Designing a nanobody against a bacterial DUF465 domain-containing protein

Target sequence: MMRPEYDRLLTPGFRASVDQHTDPELLEEELHTLRQSLRSSQSGFDRQVLVTKMQYIHDRLAQLAADAGEEEA

Starting nanobody, numbered sequentially like the target: QVQLVESGGGSVQAGGSLRLSCAASGSISSIKTMGWFRQAPGKEREGVAALLTGSGSTYYANSVKGRFTVSLDNAKNTVYLQMNSLKPEDTALYYCAAVELNIYTAIKPSWFWYWGQGTQVTVSA

Structure prediction before any mutation:
Amino acid sequence: MMRPEYDRLLTPGFRASVDQHTDPELLEEELHTLRQSLRSSQSGFDRQVLVTKMQYIHDRLAQLAADAGEEEA
Amino acid sequence: QVQLVESGGGSVQAGGSLRLSCAASGSISSIKTMGWFRQAPGKEREGVAALLTGSGSTYYANSVKGRFTVSLDNAKNTVYLQMNSLKPEDTALYYCAAVELNIYTAIKPSWFWYWGQGTQVTVSA
Repeated sequence: MMRPEYDRLLTPGFRASVDQHTDPELLEEELHTLRQSLRSSQSGFDRQVLVTKMQYIHDRLAQLAADAGEEEA
Repeated sequence: QVQLVESGGGSVQAGGSLRLSCAASGSISSIKTMGWFRQAPGKEREGVAALLTGSGSTYYANSVKGRFTVSLDNAKNTVYLQMNSLKPEDTALYYCAAVELNIYTAIKPSWFWYWGQGTQVTVSA
């Protein structure tokens, strides 16, 4: 899924690191870490970047689930 | 900063109906997905239904499709779960959940950050 904020708010290095992940558990651990950072963030821009990172990781997890043929509600 | 309060649980006989409500309050403008989960004794919490607040798109577990309907009243910031044709296997503690992300695939508990305390649904044979 393509979102304009990915180019604007996420570095190419971050995007590449997520795109290379094939282990859903490691991606879910990173989401947990980002969630903790979001709780402590005071800047509106920093929060926007964190939410955008988390959405990017979720998109990757959705792709990995589709590639594995998993479907859960 | 988001509080969720479920209501509407109870006991019914198989074939009956119940409507659950989940009132949201607090910093809710950033919430992008709201959903319902359930947990039966001795089982893991599982996703039941979810709704994207922006598009209104809905998603359902296969076990409830055609029987359950999730909906949102934006004016009241309340999400509903209409449960029809209830079966004994629907017996569970039902939780409302919310998150600041659009969730497009498997509705896993780890994806949702805000949770209600749950409301019990018991379906007798």

All structures and binding effects described here come from computation, not from measurement.

1. The prediction for E100->D + I107->E places this variant below the starting design, our first reference. Both mutations lie in the binder's CDR3 loop, where they shorten an acidic side chain and replace a hydrophobic one with a charge. Neither design settles into a reliable position on the target, so contacts cannot explain the decline. The starting design remains the reference.

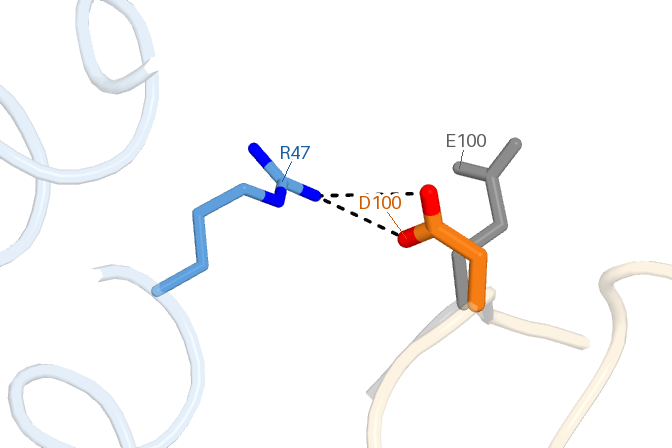
E100->D near target R47, with the old binder laid onto the new pose; the old side chain is gray, the new one orange and target residues blue. The close-ups each come from a single predicted structure, whose polar contacts are dashed; the text goes by what most predictions agree on, which may be fewer bonds.

2. With N102->T + I103->V, predicted binding holds about steady. These CDR3 mutations are modest: one small polar residue replaces another, and a branched hydrophobic residue loses a carbon. There is still no dependable binding geometry, so the tie says little about what either position needs. Neither mutation is kept.

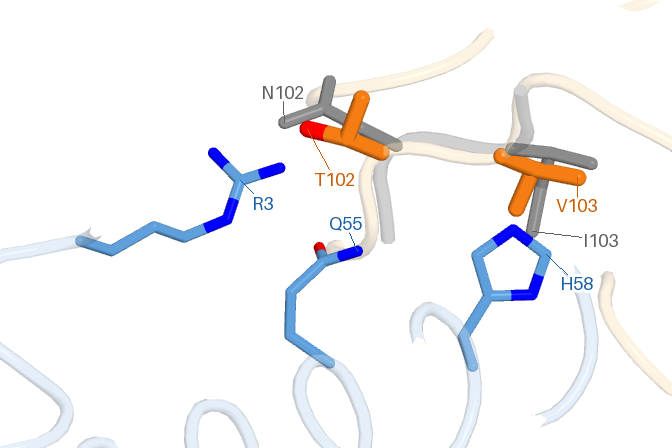
N102->T + I103->V, with target R3, Q55 and H58.

3. The modelled complex bearing A106->G + W111->Y is likely much tighter than the reference complex. A defined pose now emerges, in which binder Y111 packs against target E28 and H58 and hydrogen-bonds to E28. Tyrosine suits such a site, offering a ring for packing and a hydroxyl for the carboxylate. Binder G106 makes no lasting contact, although glycine may let CDR3 bend more favorably. We cannot divide the credit, and both mutations enter the new reference.

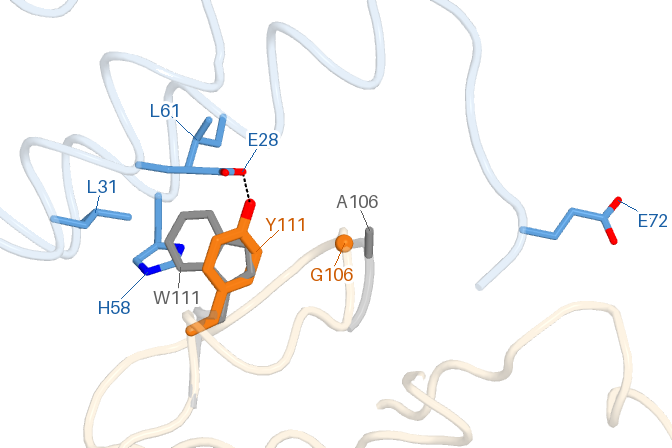
A106->G + W111->Y, with target E28, L31, H58, L61 and E72.

4. Carrying Y59->F + I103->N, the predicted complex appears far less stable than the reference. Binder Y59, in CDR2, has no persistent target contact, whereas I103, in CDR3, rests against target H58. The variant has no reliable pose. Replacing a hydrophobic partner for the histidine ring with a polar amide is a plausible cause, but an indirect effect of F59 cannot be excluded. The reference stands.

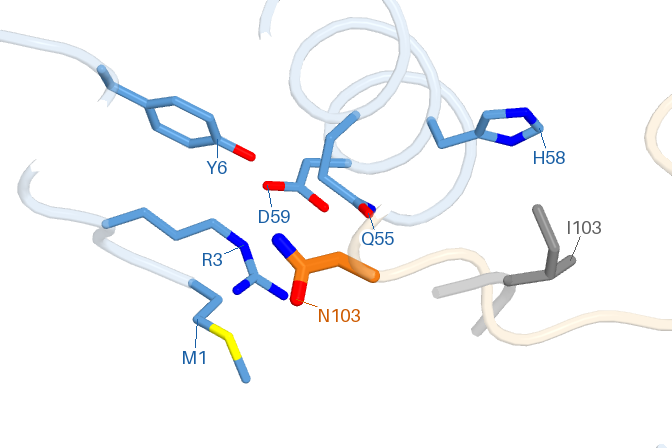
I103->N, laid onto the earlier design's pose, with target residues including Q55, H58 and D59.

5. The W113->Q variant is predicted to bind much less strongly than the reference. Binder W113, in CDR3, lies against target R35, L38 and M54, and with glutamine the model no longer finds a convincing pose. This single mutation lets us assign the loss to one position. The broad indole ring probably covers the leucine, the methionine and the arginine side chain in a way that a slim, polar residue cannot. Tryptophan stays.

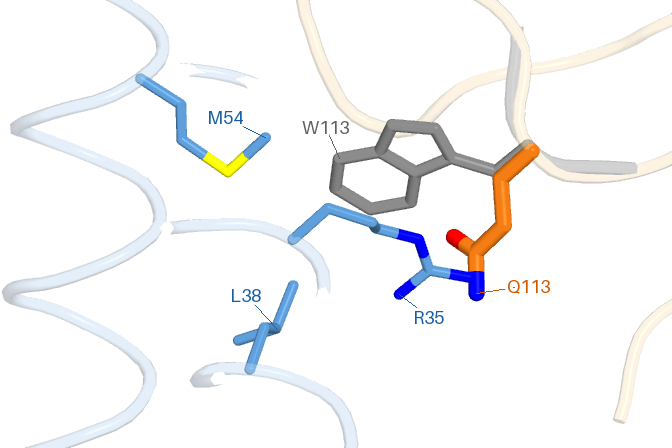
W113->Q, laid onto the earlier design's pose, with target R35, L38 and M54.

6. Computed against the reference, L101->Y + Y104->V is strongly negative for binding. In the reference CDR3, L101 nestles against target V51, M54 and Q55, while Y104 hydrogen-bonds to target R3. The variant's placement becomes uncertain. Tyrosine may be too bulky for the leucine's site, and valine has no side-chain group that can hydrogen-bond. Either could account for the loss, and both are discarded.

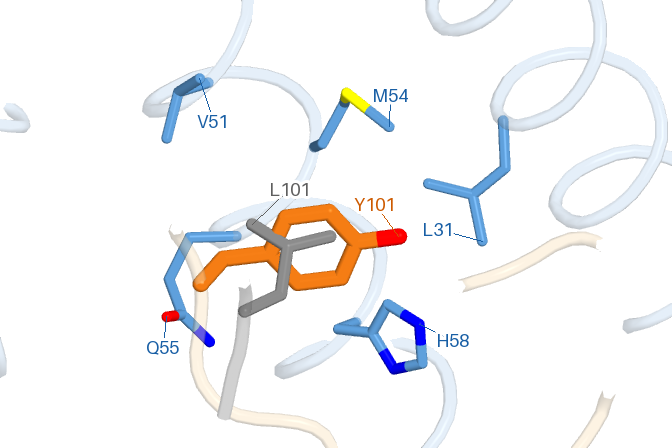
L101->Y, with target L31, V51, M54, Q55 and H58.

7. The calculation puts Y59->A + W113->Y far below the reference. Binder Y59 holds no steady contact with the target, but W113 covers target R35, L38 and M54, and no trustworthy pose survives their replacement. Given variant 5, position 113 is the natural suspect, suggesting that a smaller aromatic ring is insufficient. However, both variants that alter Y59 also fare badly, so a supporting role for it remains possible. We keep the reference.

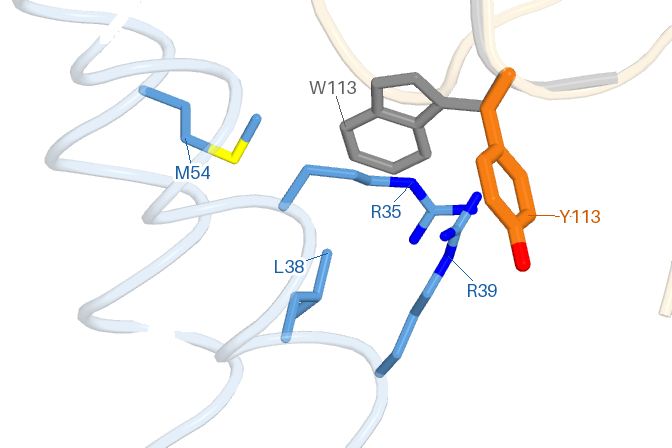
W113->Y, laid onto the earlier design's pose, with target R35, L38, R39 and M54.

8. With V99->T, predicted binding improves. This CDR3 position has no steady target contact as either valine or threonine, which are similar in shape but differ by a hydroxyl. The changes occur elsewhere in the binder: the Y104 backbone gains a hydrogen bond to target H58, Y111 reaches target L31, and W113 takes up packing on target V51 as L101 gives it up. We infer that threonine subtly adjusts how the loop sits. This variant becomes the reference.

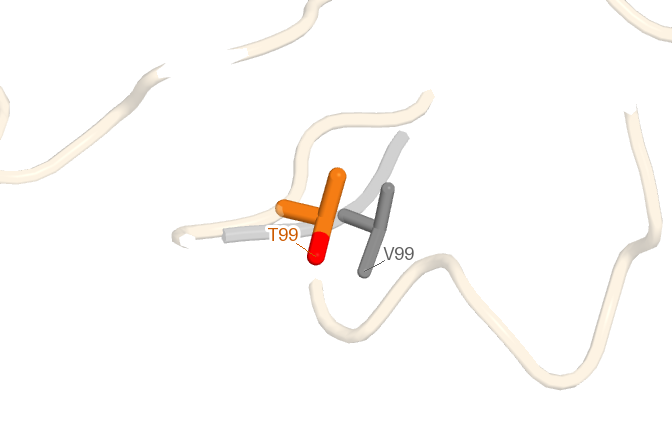
V99->T, with no target residue close enough to be drawn.

9. The modelled complex with Y111->W + W113->A is likely much looser than the reference complex. Binder Y111 hydrogen-bonds to target E28 and packs against E28, L31 and H58, while W113 spans target R35, L38, V51 and M54. The variant loses any well-defined pose. Alanine leaves almost nothing to cover the second patch, and tryptophan at 111 restores the residue of the poorly placed starting design. Both may contribute, and neither is retained.

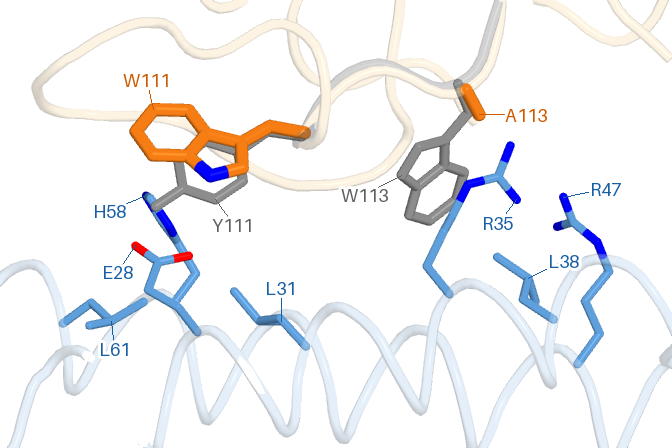
Y111->W + W113->A, laid onto the earlier design's pose, with target residues including E28, L31, R35, L38 and H58.

10. Carrying N102->F + Y111->F, the complex appears far less stable than the reference in the prediction. Here a pose persists. Binder F102 keeps the backbone hydrogen bond to target Q55, adds another to H58, and packs against R3 and Q55. Binder F111 lies against target L31, H58 and L61 but loses both the hydrogen bond and the packing with E28, and W113 slips off target V51. The missing hydroxyl is a plausible cause, though it is not isolated. New contacts need not make up for lost ones, and the reference is unchanged.

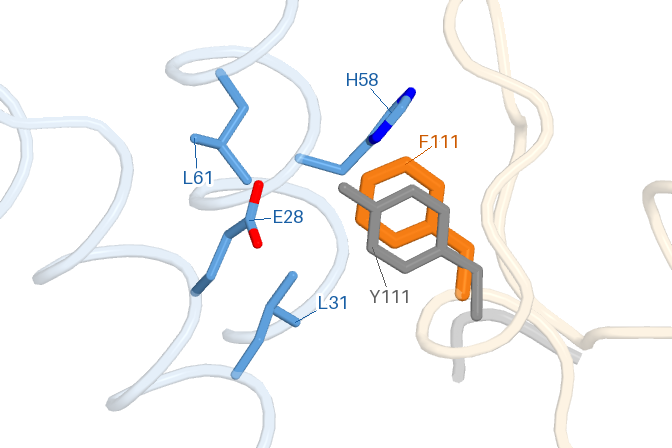
Y111->F, with target E28, L31, H58 and L61.

11. The L101->F + Y104->F variant is expected to bind much more weakly than the reference. Binder L101 sits against target M54 and Q55, and Y104 hydrogen-bonds to target R3 and, through its backbone, to H58. The variant cannot be placed with confidence. As in variant 6, position 101 gains a ring while 104 loses its hydroxyl, so crowding and a lost hydrogen bond remain inseparable explanations. Both mutations are dropped.

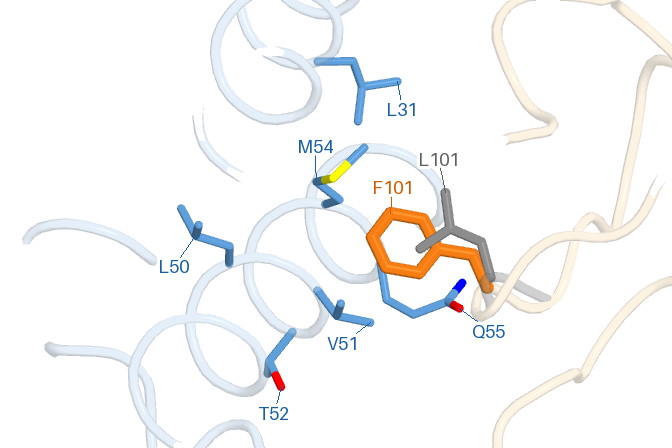
L101->F, laid onto the earlier design's pose, with target residues including V51, M54 and Q55.

12. For E100->Y + K108->R, the computed effect on binding is sharply negative. The reference CDR3 forms salt bridges from E100 to target R47 and from K108 to target E28, whereas the variant has no settled pose. Tyrosine removes the negative charge that complements R47. Arginine preserves the positive charge at 108, though with a different reach and shape. The lost charge is the simpler explanation, but arginine is not cleared. The reference stays.

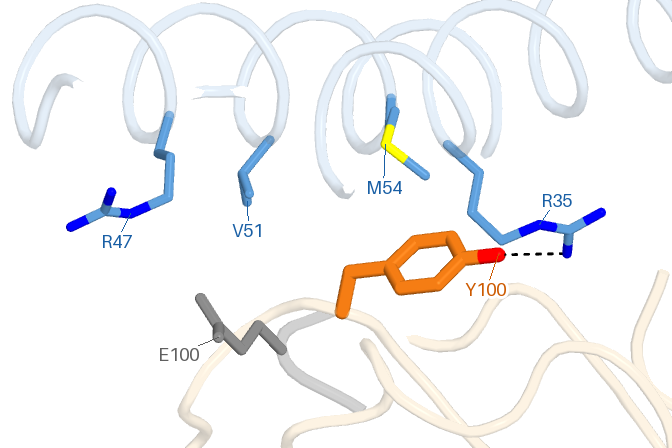
E100->Y, with target R35, R47, V51 and M54.

13. Modelling ranks W113->L far below the reference. Where the binder's tryptophan touches target R35, L38, V51 and M54, leucine reaches only L38, and the pose shifts. Hydrophobic character alone is evidently insufficient. Together with the glutamine, tyrosine and alanine variants, this suggests that the patch needs a large, flat side chain to span it. W113 is retained.

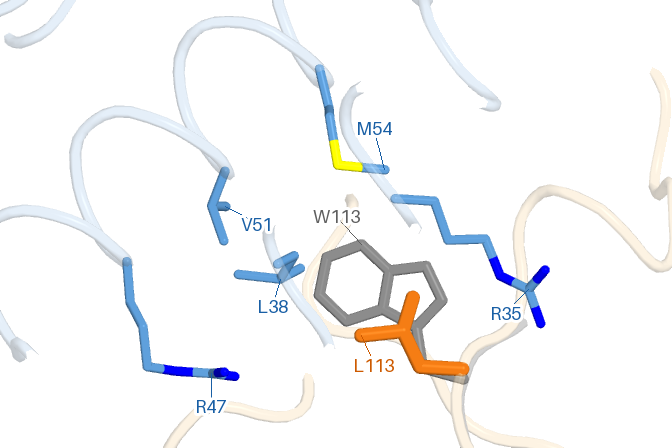
W113->L, with target R35, L38, R47, V51 and M54.

14. With I103->N + W113->Q, predicted binding worsens greatly. The binder gives up the isoleucine that leans on target H58 and the tryptophan that covers target R35, L38, V51 and M54, and no credible pose remains. W113->Q alone is very damaging in variant 5, so this result adds little independent evidence about position 103. Neither mutation goes forward.

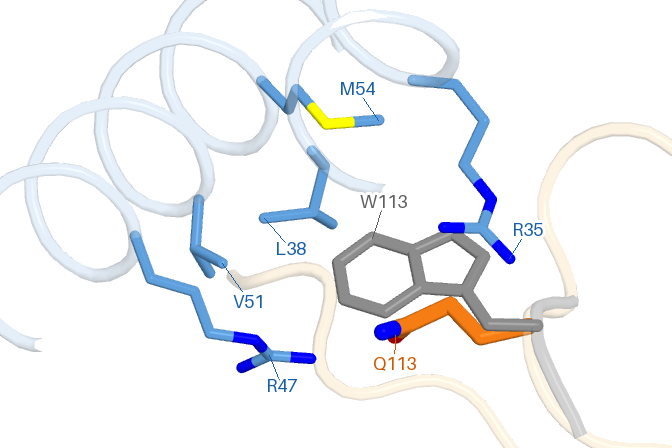
W113->Q, laid onto the earlier design's pose, with target R35, L38, R47, V51 and M54.

15. The predicted complex bearing Y104->H + G106->V is likely far looser than the reference complex. Binder Y104 makes hydrogen bonds to target R3 and, by its backbone, H58, while G106 only grazes target E72 and A73. The variant's position is unresolved. Histidine may be too short to reach R3, and branched valine may block a loop shape that glycine allows. We cannot tell which matters more, and the reference holds.

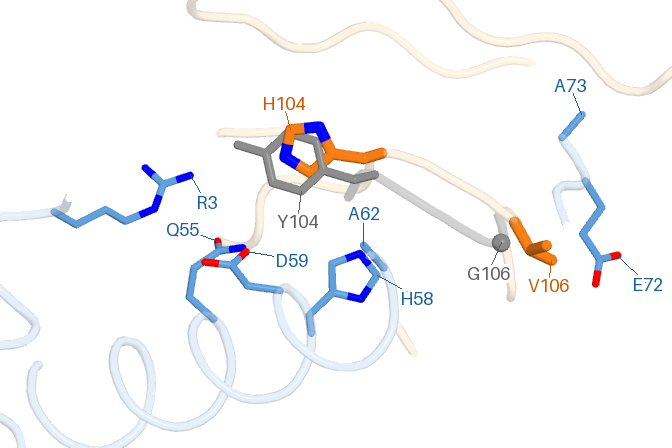
Y104->H + G106->V, laid onto the earlier design's pose, with target residues including R3, H58, E72 and A73.

16. Carrying L101->E + Y114->F, the modelled complex appears much less stable than the reference. Binder L101 packs against target M54 and Q55, whereas Y114, also in CDR3, merely brushes target R47. Again there is no dependable pose. Placing a carboxylate against methionine probably costs more than removing a peripheral hydroxyl, although the pairing leaves this unproven. Both mutations are set aside.

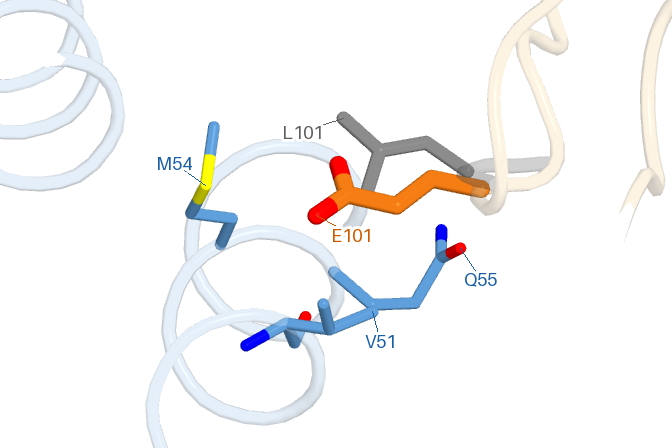
L101->E, laid onto the earlier design's pose, with target V51, M54 and Q55.

17. The N102->D + T105->G variant is predicted to bind more strongly than the reference. Aspartate has nearly the shape of asparagine, and binder D102 keeps the backbone hydrogen bond to target Q55 while gaining packing and a salt bridge with target R3. Binder T105 packs on target A62, but G105 only skims target E72. Binder K32, in CDR1, now lies near R3, a potentially repulsive pairing. The salt bridge plausibly outweighs these costs, though added loop flexibility from glycine may also help. Both mutations are kept.

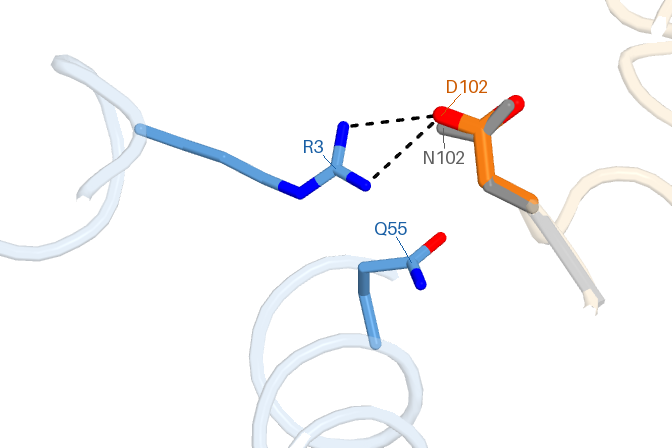
N102->D, with target R3 and Q55.

Variant 17 is the best design overall, with a confidently modelled interface and far better predicted binding than the start. It carries V99->T, N102->D, T105->G, A106->G and W111->Y.

Final sequence: QVQLVESGGGSVQAGGSLRLSCAASGSISSIKTMGWFRQAPGKEREGVAALLTGSGSTYYANSVKGRFTVSLDNAKNTVYLQMNSLKPEDTALYYCAATELDIYGGIKPSYFWYWGQGTQVTVSA

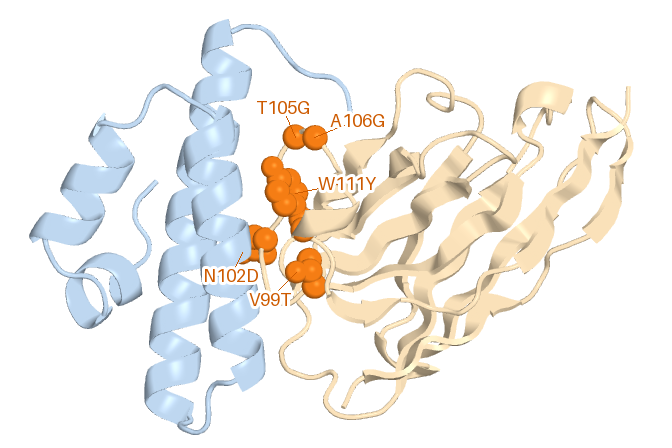
The whole final complex, with the target pale blue, the binder pale orange and side chains that differ from the start as orange spheres.

What does this target want from a binder? The predictions favor a CDR3 loop that lays hydrophobic side chains against the target's helices and pairs with the charges around them. The clearest requirement is tryptophan at binder position 113, over target R35, L38 and M54. The favored designs also have tyrosine at 111, combining packing on target L31 and H58 with a hydrogen bond to E28, leucine at 101 against target M54 and Q55, and isoleucine at 103 against target H58.

For polar contacts, the predictions favor glutamate at binder position 100 facing target R47, lysine at 108 facing target E28, and aspartate at 102 with tyrosine at 104 engaging target R3. Threonine at 99 seems to help indirectly, and the glycines at 105 and 106 may assist the loop's shape.

The models argue against smaller side chains at 113, aromatic or charged ones at 101, an amide at 103, replacing the tyrosines at 104 and 111, and removing the charge at 100. Only the preferences at 99 and 113 rest on single mutations; the others are inferred from paired mutations and their contacts.